Researcher: The target is an archaeal adenosylmethionine decarboxylase: MKSMRPMSSASDGKGLIPRGFHVHLDCVGYMPPATDDHSWILELMREAVRNSHAREVHAHVVPFDGSVSPPGFAAVVLIDESHVTAHCYSDRGLLAIDAFTCGMTEPEAIIDHLLQSITKEIPTLQVVNRNRTARFLHDNGIESP

The starting design is a 65-residue minibinder: GRFERLYAKANEFKNPQLRELFQSAIDASEELYRNGLFRSEEAVEFMIESLRESPIDFRDFFGGQ

The two are predicted to dock like this:
Amino acid sequence: MKSMRPMSSASDGKGLIPRGFHVHLDCVGYMPPATDDHSWILELMREAVRNSHAREVHAHVVPFDGSVSPPGFAAVVLIDESHVTAHCYSDRGLLAIDAFTCGMTEPEAIIDHLLQSITKEIPTLQVVNRNRTARFLHDNGIESP
Amino acid sequence: GRFERLYAKANEFKNPQLRELFQSAIDASEELYRNGLFRSEEAVEFMIESLRESPIDFRDFFGGQ
């Protein structure tokens, strides 16, 4: 098979479209190790970022009281032009983790460290779904009718 | 401009805790953009929207969209 040159024809070369990758994990078997597990998860997310090439620029977590959503939490860490998130339904044992990066950091570098840290304390945690998705796919058109 | 659109998207969440979470993220992003650390408001907008694409059924956190 004849090899092709790198893709230069997909963009005009002056306004390269940013590229990024998601890694989504869906986990079961989550068991809160403490009543403030939401803060503990946020700190593990921040630690995973510190152990990567990414730079944390914001971190926040909100617990859910069960009035609109089931009891649990949602957390975000922003890293430059990207993010790491965690969503949890604590009573259902569900944890969803997402890492999206569009710089030099691969999302696996963050996700794998985070998953290892969580499973060290919650050995019942099982990944039941893991997906990697390319995002900001190139766009040849600047104009839209 | 663009940050106004991001706040509007955050306000689409029915869960007020998620609105707070995303509003805080947009506030931080706007500060960093004004300080020259972010080059693309589109990446922040994409970040907000990509949280709705979680493969687990957390979509009721995001206001059903």
């Amino acid at each position: 098979m004849k090899s092709m040159r790198p893709m230069s024809s997909a963009s005009d070369g002056k306004g390269l479209i940013p590229r990024g990758f998601h890694v989504h994990l869906d986990c079961v078997g989550y068991m809160p190790p403490a009543t403030d597990d939401h803060s503990w998860i946020l700190e593990l997310m921040r630690e995973a970022v510190r152990n990567s090439h990414a730079r944390e620029v914001h971190a926040h977590v909100v617990p859910f009281d069960g009035s609109v959503s089931p009891p649990g939490f949602a957390a975000v860490v922003l890293i430059d032009e990207s993010h790491v998130t965690a969503h949890c339904y604590s009573d259902r044992g569900l944890l969803a983790i997402d890492a999206f990066t569009c710089g030099m950091t691969e999302p696996e570098a963050i996700i794998d460290h985070l998953l290892q840290s969580i499973t060290k304390e919650i050995p019942t945690l099982q990944v039941v779904n893991r997906n990697r998705t390319a995002r900001f796919l190139h766009d040849n058109g600047i104009e839209s009718p | 401009g663009r940050f106004e659109r991001l706040y509007a998207k955050a306000n689409e969440f029915k869960n007020p805790q998620l609105r707070e979470l995303f509003q805080s993220a947009i506030d931080a992003s706007e500060e960093l953009y004004r300080n020259g650390l972010f080059r693309s408001e589109e990446a922040v907008e994409f970040m907000i929207e990509s949280l709705r694409e979680s493969p687990i059924d957390f979509r009721d956190f995001f206001g059903g969209q």

Where do they meet?

Modeller: Every structure and binding effect here is computed, with nothing measured. The binder lays helices 2 and 3 across the target's strands. On helix 2, Leu21 rests against the target's His60, Val62, Ala74 and Val76. On helix 3, Phe46 meets the target's Phe100 and Arg135, while Phe58, Phe61 and Phe62 gather around target His87.

Researcher: What happens with A25P in helix 2 and E53M in helix 3?

Modeller: Computed binding goes down. Binder Ala25 originally lies against target Leu78, and binder Glu53 grazes target Arg135. The mutant cannot be placed reliably. Proline may disrupt the helix, though the two effects cannot be separated.

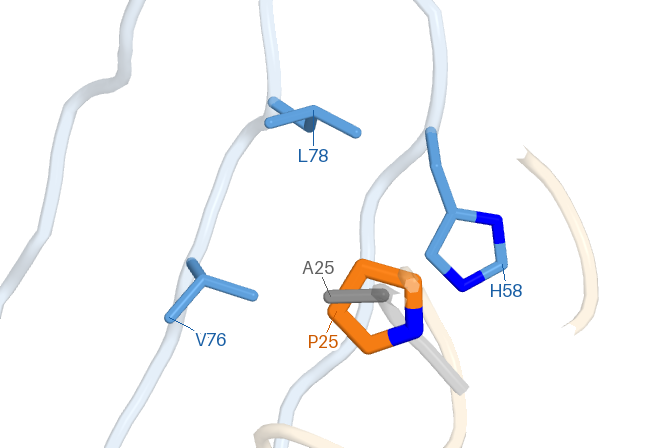
A25P beside target His58, Val76 and Leu78, with the old side chain gray, the new one orange and target residues blue. Only one of the repeated predictions is pictured each time, with dashes for its possible hydrogen bonds; the discussion ignores those that don't recur across predictions.

Researcher: And E53S with F62W, both in helix 3?

Modeller: The pair is predicted to be harmless, but brings no gain. Neither new side chain keeps a stable contact, so position 53 leaves target Arg135 and position 62 leaves target His87. The binder shifts, its Ile56 reaching His87 as its Ala25 loses target Leu78. The starting design remains the current lead.

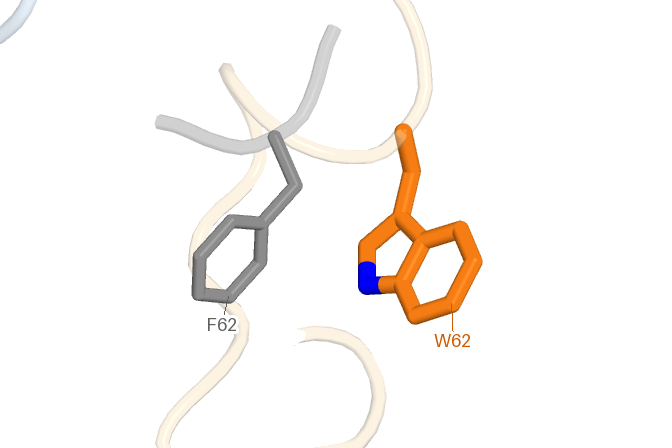
F62W, with the old binder overlaid on the new pose and no target residue near enough to draw.

Researcher: What about L21F in helix 2 with F46I in helix 3?

Modeller: The modelled interaction gets weaker, and no dependable pose emerges. Phenylalanine may fit less well than leucine around target Val62 and Val76, or isoleucine may fail to replace the ring lying against target Phe100 and Arg135.

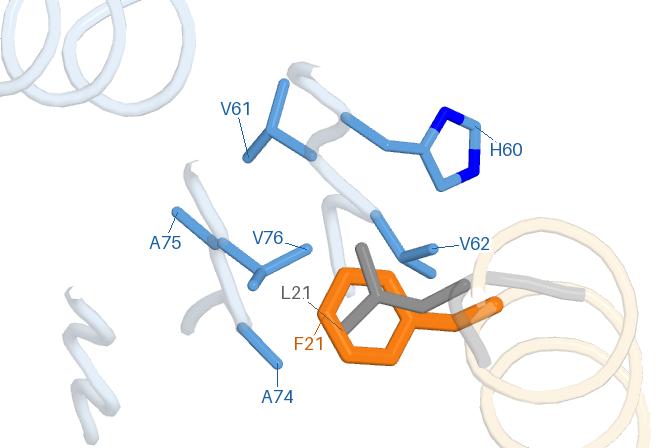
L21F among target His60, Val62, Ala74 and Val76.

Researcher: How does L18I in helix 2 fare with F58I in helix 3?

Modeller: This mutant is predicted to be harmful. In the current lead, Leu18 touches target Phe64, and binder Phe58 touches target His87 and Ala96. The new placement is uncertain, but both substitutions stay hydrophobic, which suggests that shape matters at one or both positions.

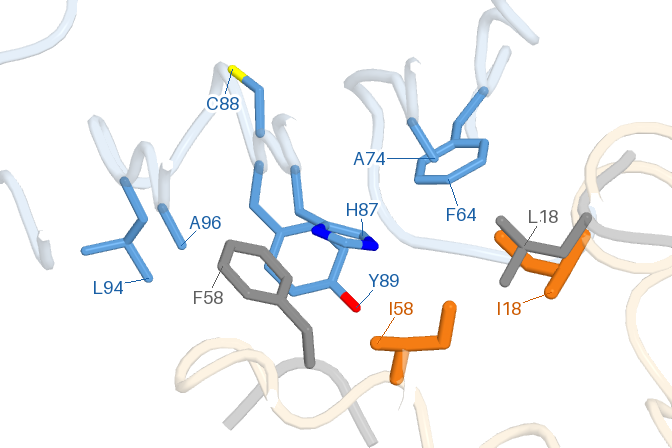
F58I and L18I with target Phe64, His87, Tyr89 and Ala96.

Researcher: What does P55T do in helix 3?

Modeller: Computed binding goes up sharply, and this mutant becomes the current lead. Proline only brushes target His24, whereas threonine sits against target His87 and hydrogen bonds to it. Its hydroxyl suits that polar ring, and removing proline may also relax the helix. As the pose shifts, binder Phe62 moves from His87 to target Leu94, and binder Asn15 gains target Phe64. The binder's Ala25 and Leu51 lose target Leu78 and His83, respectively.

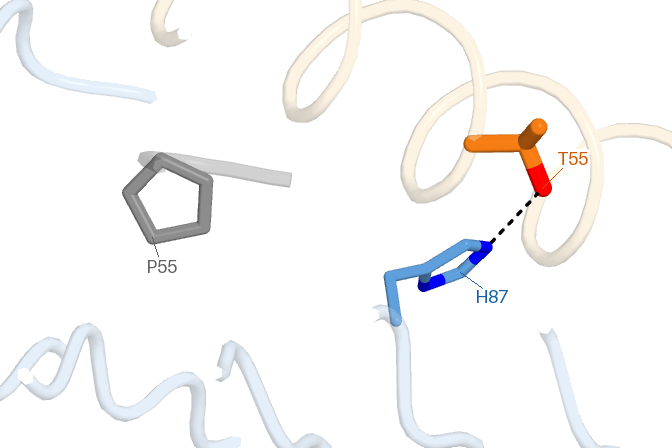
P55T and target His87, with the old binder overlaid on the new pose.

Researcher: With Thr55 carried forward, what comes of L21M and F58Y?

Modeller: The modelled interaction gets much weaker. Methionine keeps leucine's partners. Tyrosine, however, leaves the target's His87, Cys88 and Ala96 for its Ser69 and Pro70, and makes a backbone hydrogen bond with target Tyr89. Binder Thr55 also loses its hydrogen bond to His87. That rearrangement is a plausible cause, although methionine may contribute.

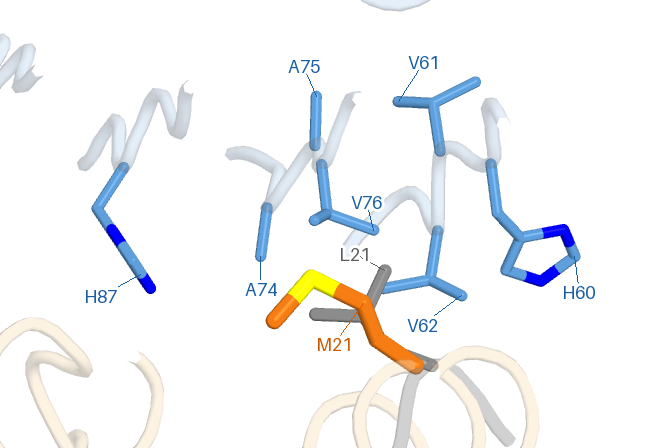
L21M with target His60, Val62, Ala74, Val76 and His87.

Researcher: And T55L with R59M, both in helix 3?

Modeller: Computed binding goes down steeply. Leucine still touches target His87 but has no hydroxyl to bond with it, while methionine, like arginine, merely skims target Tyr89. The missing hydrogen bond is a likely cost, despite new bonds from the binder to target His22 and His83, but R59M could share the blame.

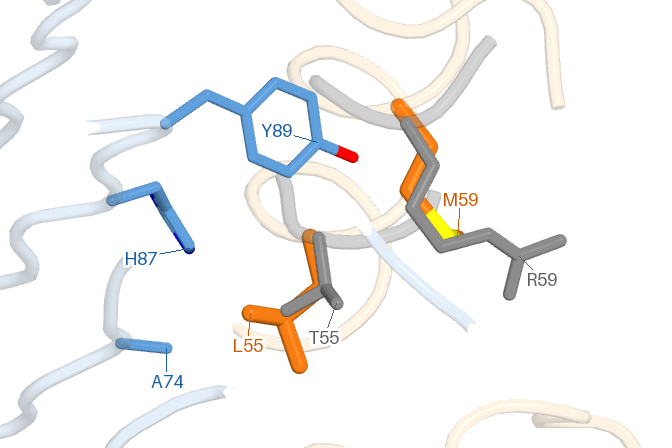
T55L and R59M near target Ala74, His87 and Tyr89.

Researcher: What about F38Y, in the loop between helices 2 and 3?

Modeller: Computed binding is about level, so the current lead stays. Either ring lies against target Val57, Asp80 and Glu81. Tyrosine adds hydrogen bonds to the target backbone at Ile79 and Glu81, which may only repay the cost of giving up bonds to water.

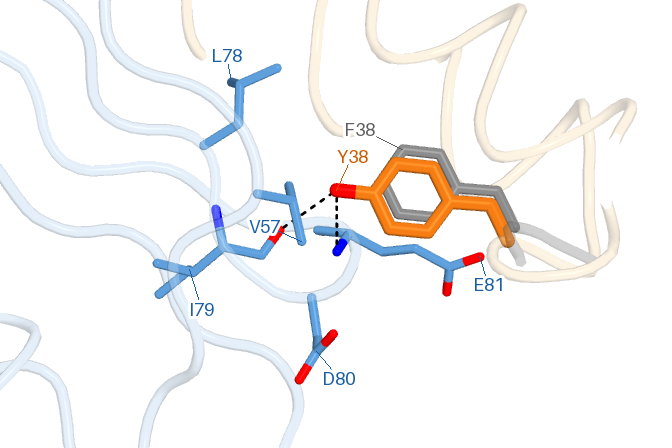
F38Y beside target Val57, Ile79, Asp80 and Glu81.

Researcher: How about N11E in helix 1?

Modeller: It is predicted to be harmless, with no benefit, and is not kept. Neither asparagine nor glutamate makes lasting contact with the target, so the added charge probably has little to act on.

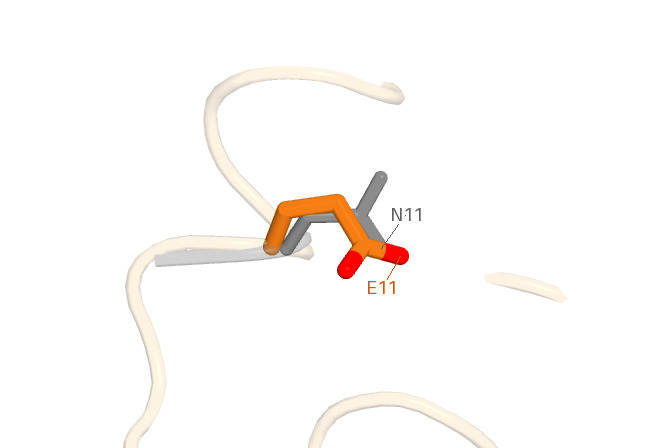
N11E, with no target residue close enough to show.

Researcher: And L21E?

Modeller: The modelled interaction gets far weaker, and the binder has no trustworthy placement. Leucine covers a largely nonpolar patch formed by the target's His60, Val62, Ala74, Ala75 and Val76. Burying a carboxylate there probably strips away its water with little in return.

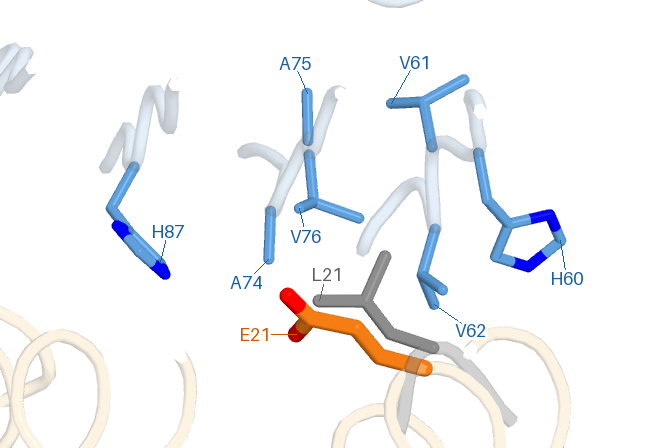
L21E facing target His60, Val62, Ala74, Ala75 and Val76.

Researcher: What follows from S29I in helix 2 and S40D in the loop after it?

Modeller: Together they are predicted to be very harmful. The serines only graze the target, at Leu78 and Glu81 respectively. Isoleucine now settles against Leu78 and aspartate forms a salt bridge with target Arg19, while binder Phe38 loses target Asp80. These mostly added contacts do not explain so large a drop.

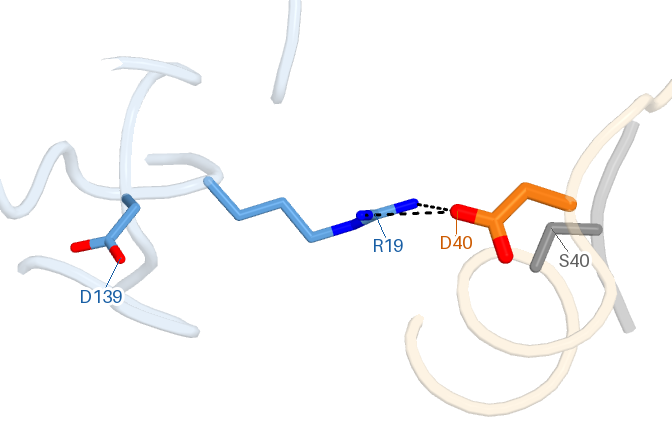
S40D with target Arg19 and Asp139.

Researcher: What does S24I do in helix 2?

Modeller: Computed binding goes down a long way. Serine hydrogen bonds to target His58 and touches target His60; isoleucine touches both without the bond. Binder Glu20 also loses its hydrogen bond to His60, and the binder's Phe38 and Ala43 come away from target Asp80 and Glu81. Despite added packing along helix 3, a side chain branched so near the backbone may sit awkwardly here.

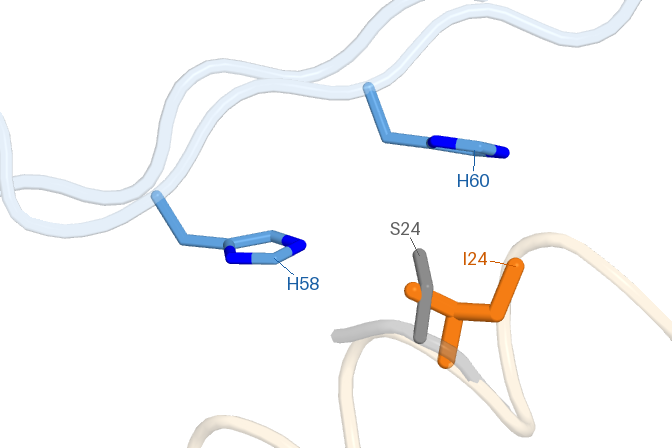
S24I next to target His58 and His60.

Researcher: And L21Q paired with F58Y?

Modeller: The modelled interaction gets much weaker, leaving no reliable pose to inspect. Glutamine's polar amide probably suits the patch around target Val62 and Val76 poorly. Tyrosine may also upset the packing that phenylalanine has with target His87 and Ala96.

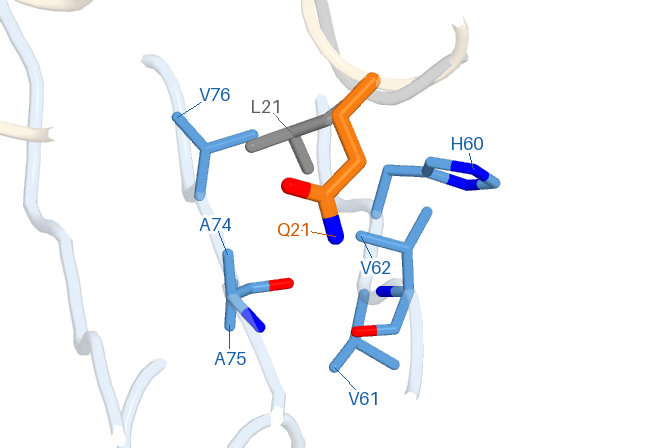
L21Q overlaid on the earlier design's pose, with target His60, Val62, Ala74 and Val76.

Researcher: What about S50T and E53K in helix 3?

Modeller: Computed binding is essentially unchanged, and neither is carried forward. Binder Ser50 hydrogen bonds to target His83 and Arg135; threonine touches both but bonds only to Arg135. Lysine loses glutamate's faint contact with that arginine. New backbone hydrogen bonds linking binder Met47 and Leu51 to His83 may compensate.

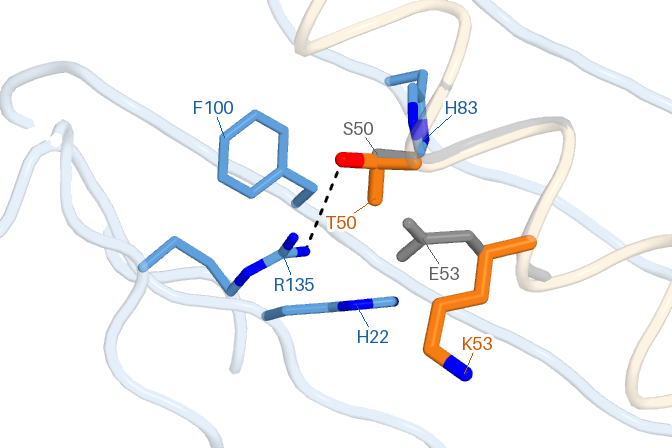
S50T and E53K near target His22, His83, Phe100 and Arg135.

Researcher: How do L21F and F58Y behave together?

Modeller: They are predicted to be strongly harmful. At position 21, the ring loses target His60 and reaches target His87, while binder Glu20 and Ser24 lose their hydrogen bonds to target His60 and His58. Binder Tyr58 again turns toward target Ser69 and Pro70. Contacts change on both helices, so neither substitution can be singled out.

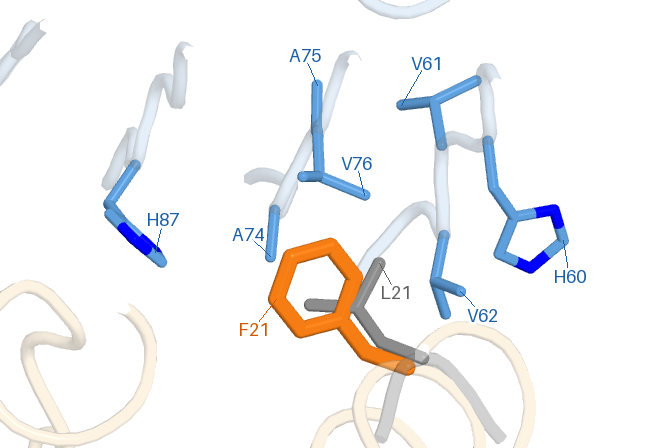
L21F with target His60, Val62, Val76 and His87.

Researcher: And K14E, in the loop before helix 2?

Modeller: Computed binding goes down. Both side chains only skim target Val68, so the local contacts offer no explanation. Farther off, binder Phe58 loses target His87, Cys88 and Ala96, which may outweigh the hydrogen bonds that binder Ser54 gains with target His22 and His87.

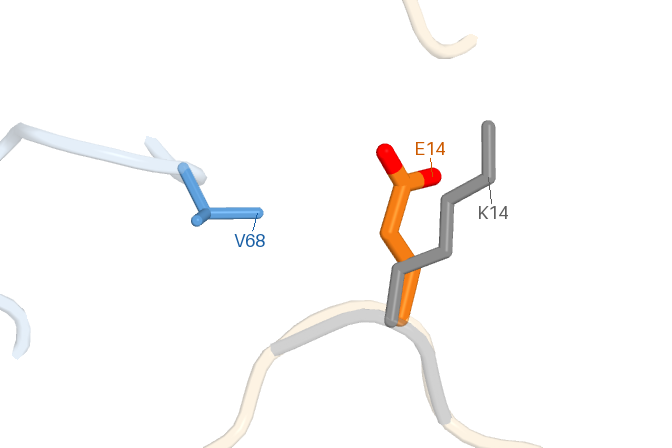
K14E beside target Val68.

Researcher: What happens with S24M in helix 2 and L51I in helix 3?

Modeller: The pair is predicted to be helpful, and this mutant becomes the current lead. Methionine stays against target His60 but gives up serine's bond to target His58, suggesting that this bond is not essential. Isoleucine keeps leucine's contacts with target Val76 and Thr85 and adds target His83. Binder Met47 also reaches His83, and binder Ser40 gains a backbone hydrogen bond with target Glu81. Fuller packing around His83 may explain the gain, but neither substitution appears alone.

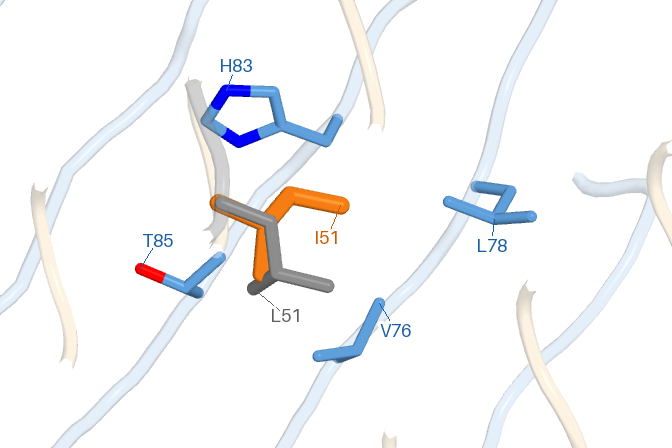
L51I among target Val76, Leu78, His83 and Thr85.

Researcher: On that background, what about S50Y and R59Y in helix 3?

Modeller: The modelled interaction gets far weaker. Binder Tyr50 trades serine's hydrogen bonds to target His83 and Arg135 for one to target Asp98, while lying against the target's His22, His83 and Asp98. Where binder Arg59 only grazes target Tyr89, tyrosine meets the target's Phe64, His87 and Tyr89 and bonds to its Phe73 backbone. However, binder Glu53 loses its salt bridge with Arg135, and binder Phe46 and Glu20 leave target Phe100 and Val62. The bulky rings may displace better interactions than they create.

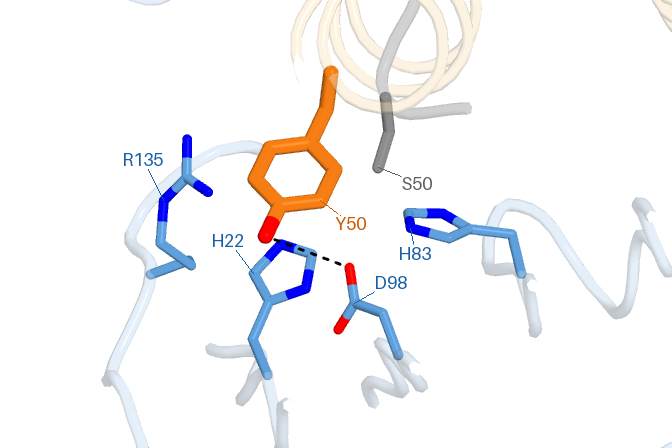
S50Y with target His22, His83, Asp98 and Arg135.

Researcher: Which design is best overall?

Modeller: The one carrying S24M, L51I and P55T. Its computed binding is far stronger than the starting design's, and its interface is predicted with confidence. Its sequence is: GRFERLYAKANEFKNPQLRELFQMAIDASEELYRNGLFRSEEAVEFMIESIRESTIDFRDFFGGQ

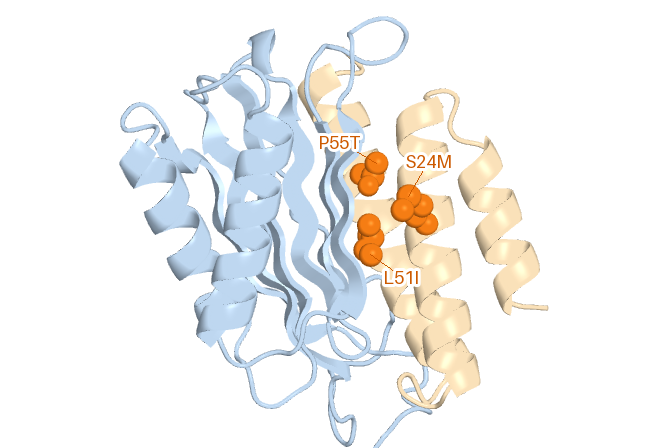
The whole final complex, with the target pale blue, the binder pale orange and side chains that differ from the start as orange spheres.

Researcher: So what does this target want from a binder?

Modeller: The predictions favor well-fitted nonpolar side chains across the strands, with small polar ones beside the target's histidines. The clearest evidence is for threonine at binder position 55, hydrogen bonding to target His87, and leucine at 21, covering the patch around target Val62 and Val76. With less certainty, since the substitutions come in pairs, they favor binder Phe58 against target His87 and Ala96, and binder Met24 together with Ile51.

Binder position 50 accepts serine or threonine bonded to target Arg135, and position 38 accepts phenylalanine or tyrosine beside target Asp80 and Glu81. The best design also sets its Phe46 on target Phe100, its Met47 on target Leu78 and His83, and its Phe62 on target Tyr89 and Leu94.

On the binder, the predictions disfavor glutamate at 21 or 14 and isoleucine at 24. Paired substitutions also warn against proline at 25, leucine at 55, replacing Phe58, combining Ile29 with Asp40, and tyrosines at 50 and 59. Extra contacts alone do not assure stronger computed binding, especially when existing ones are lost.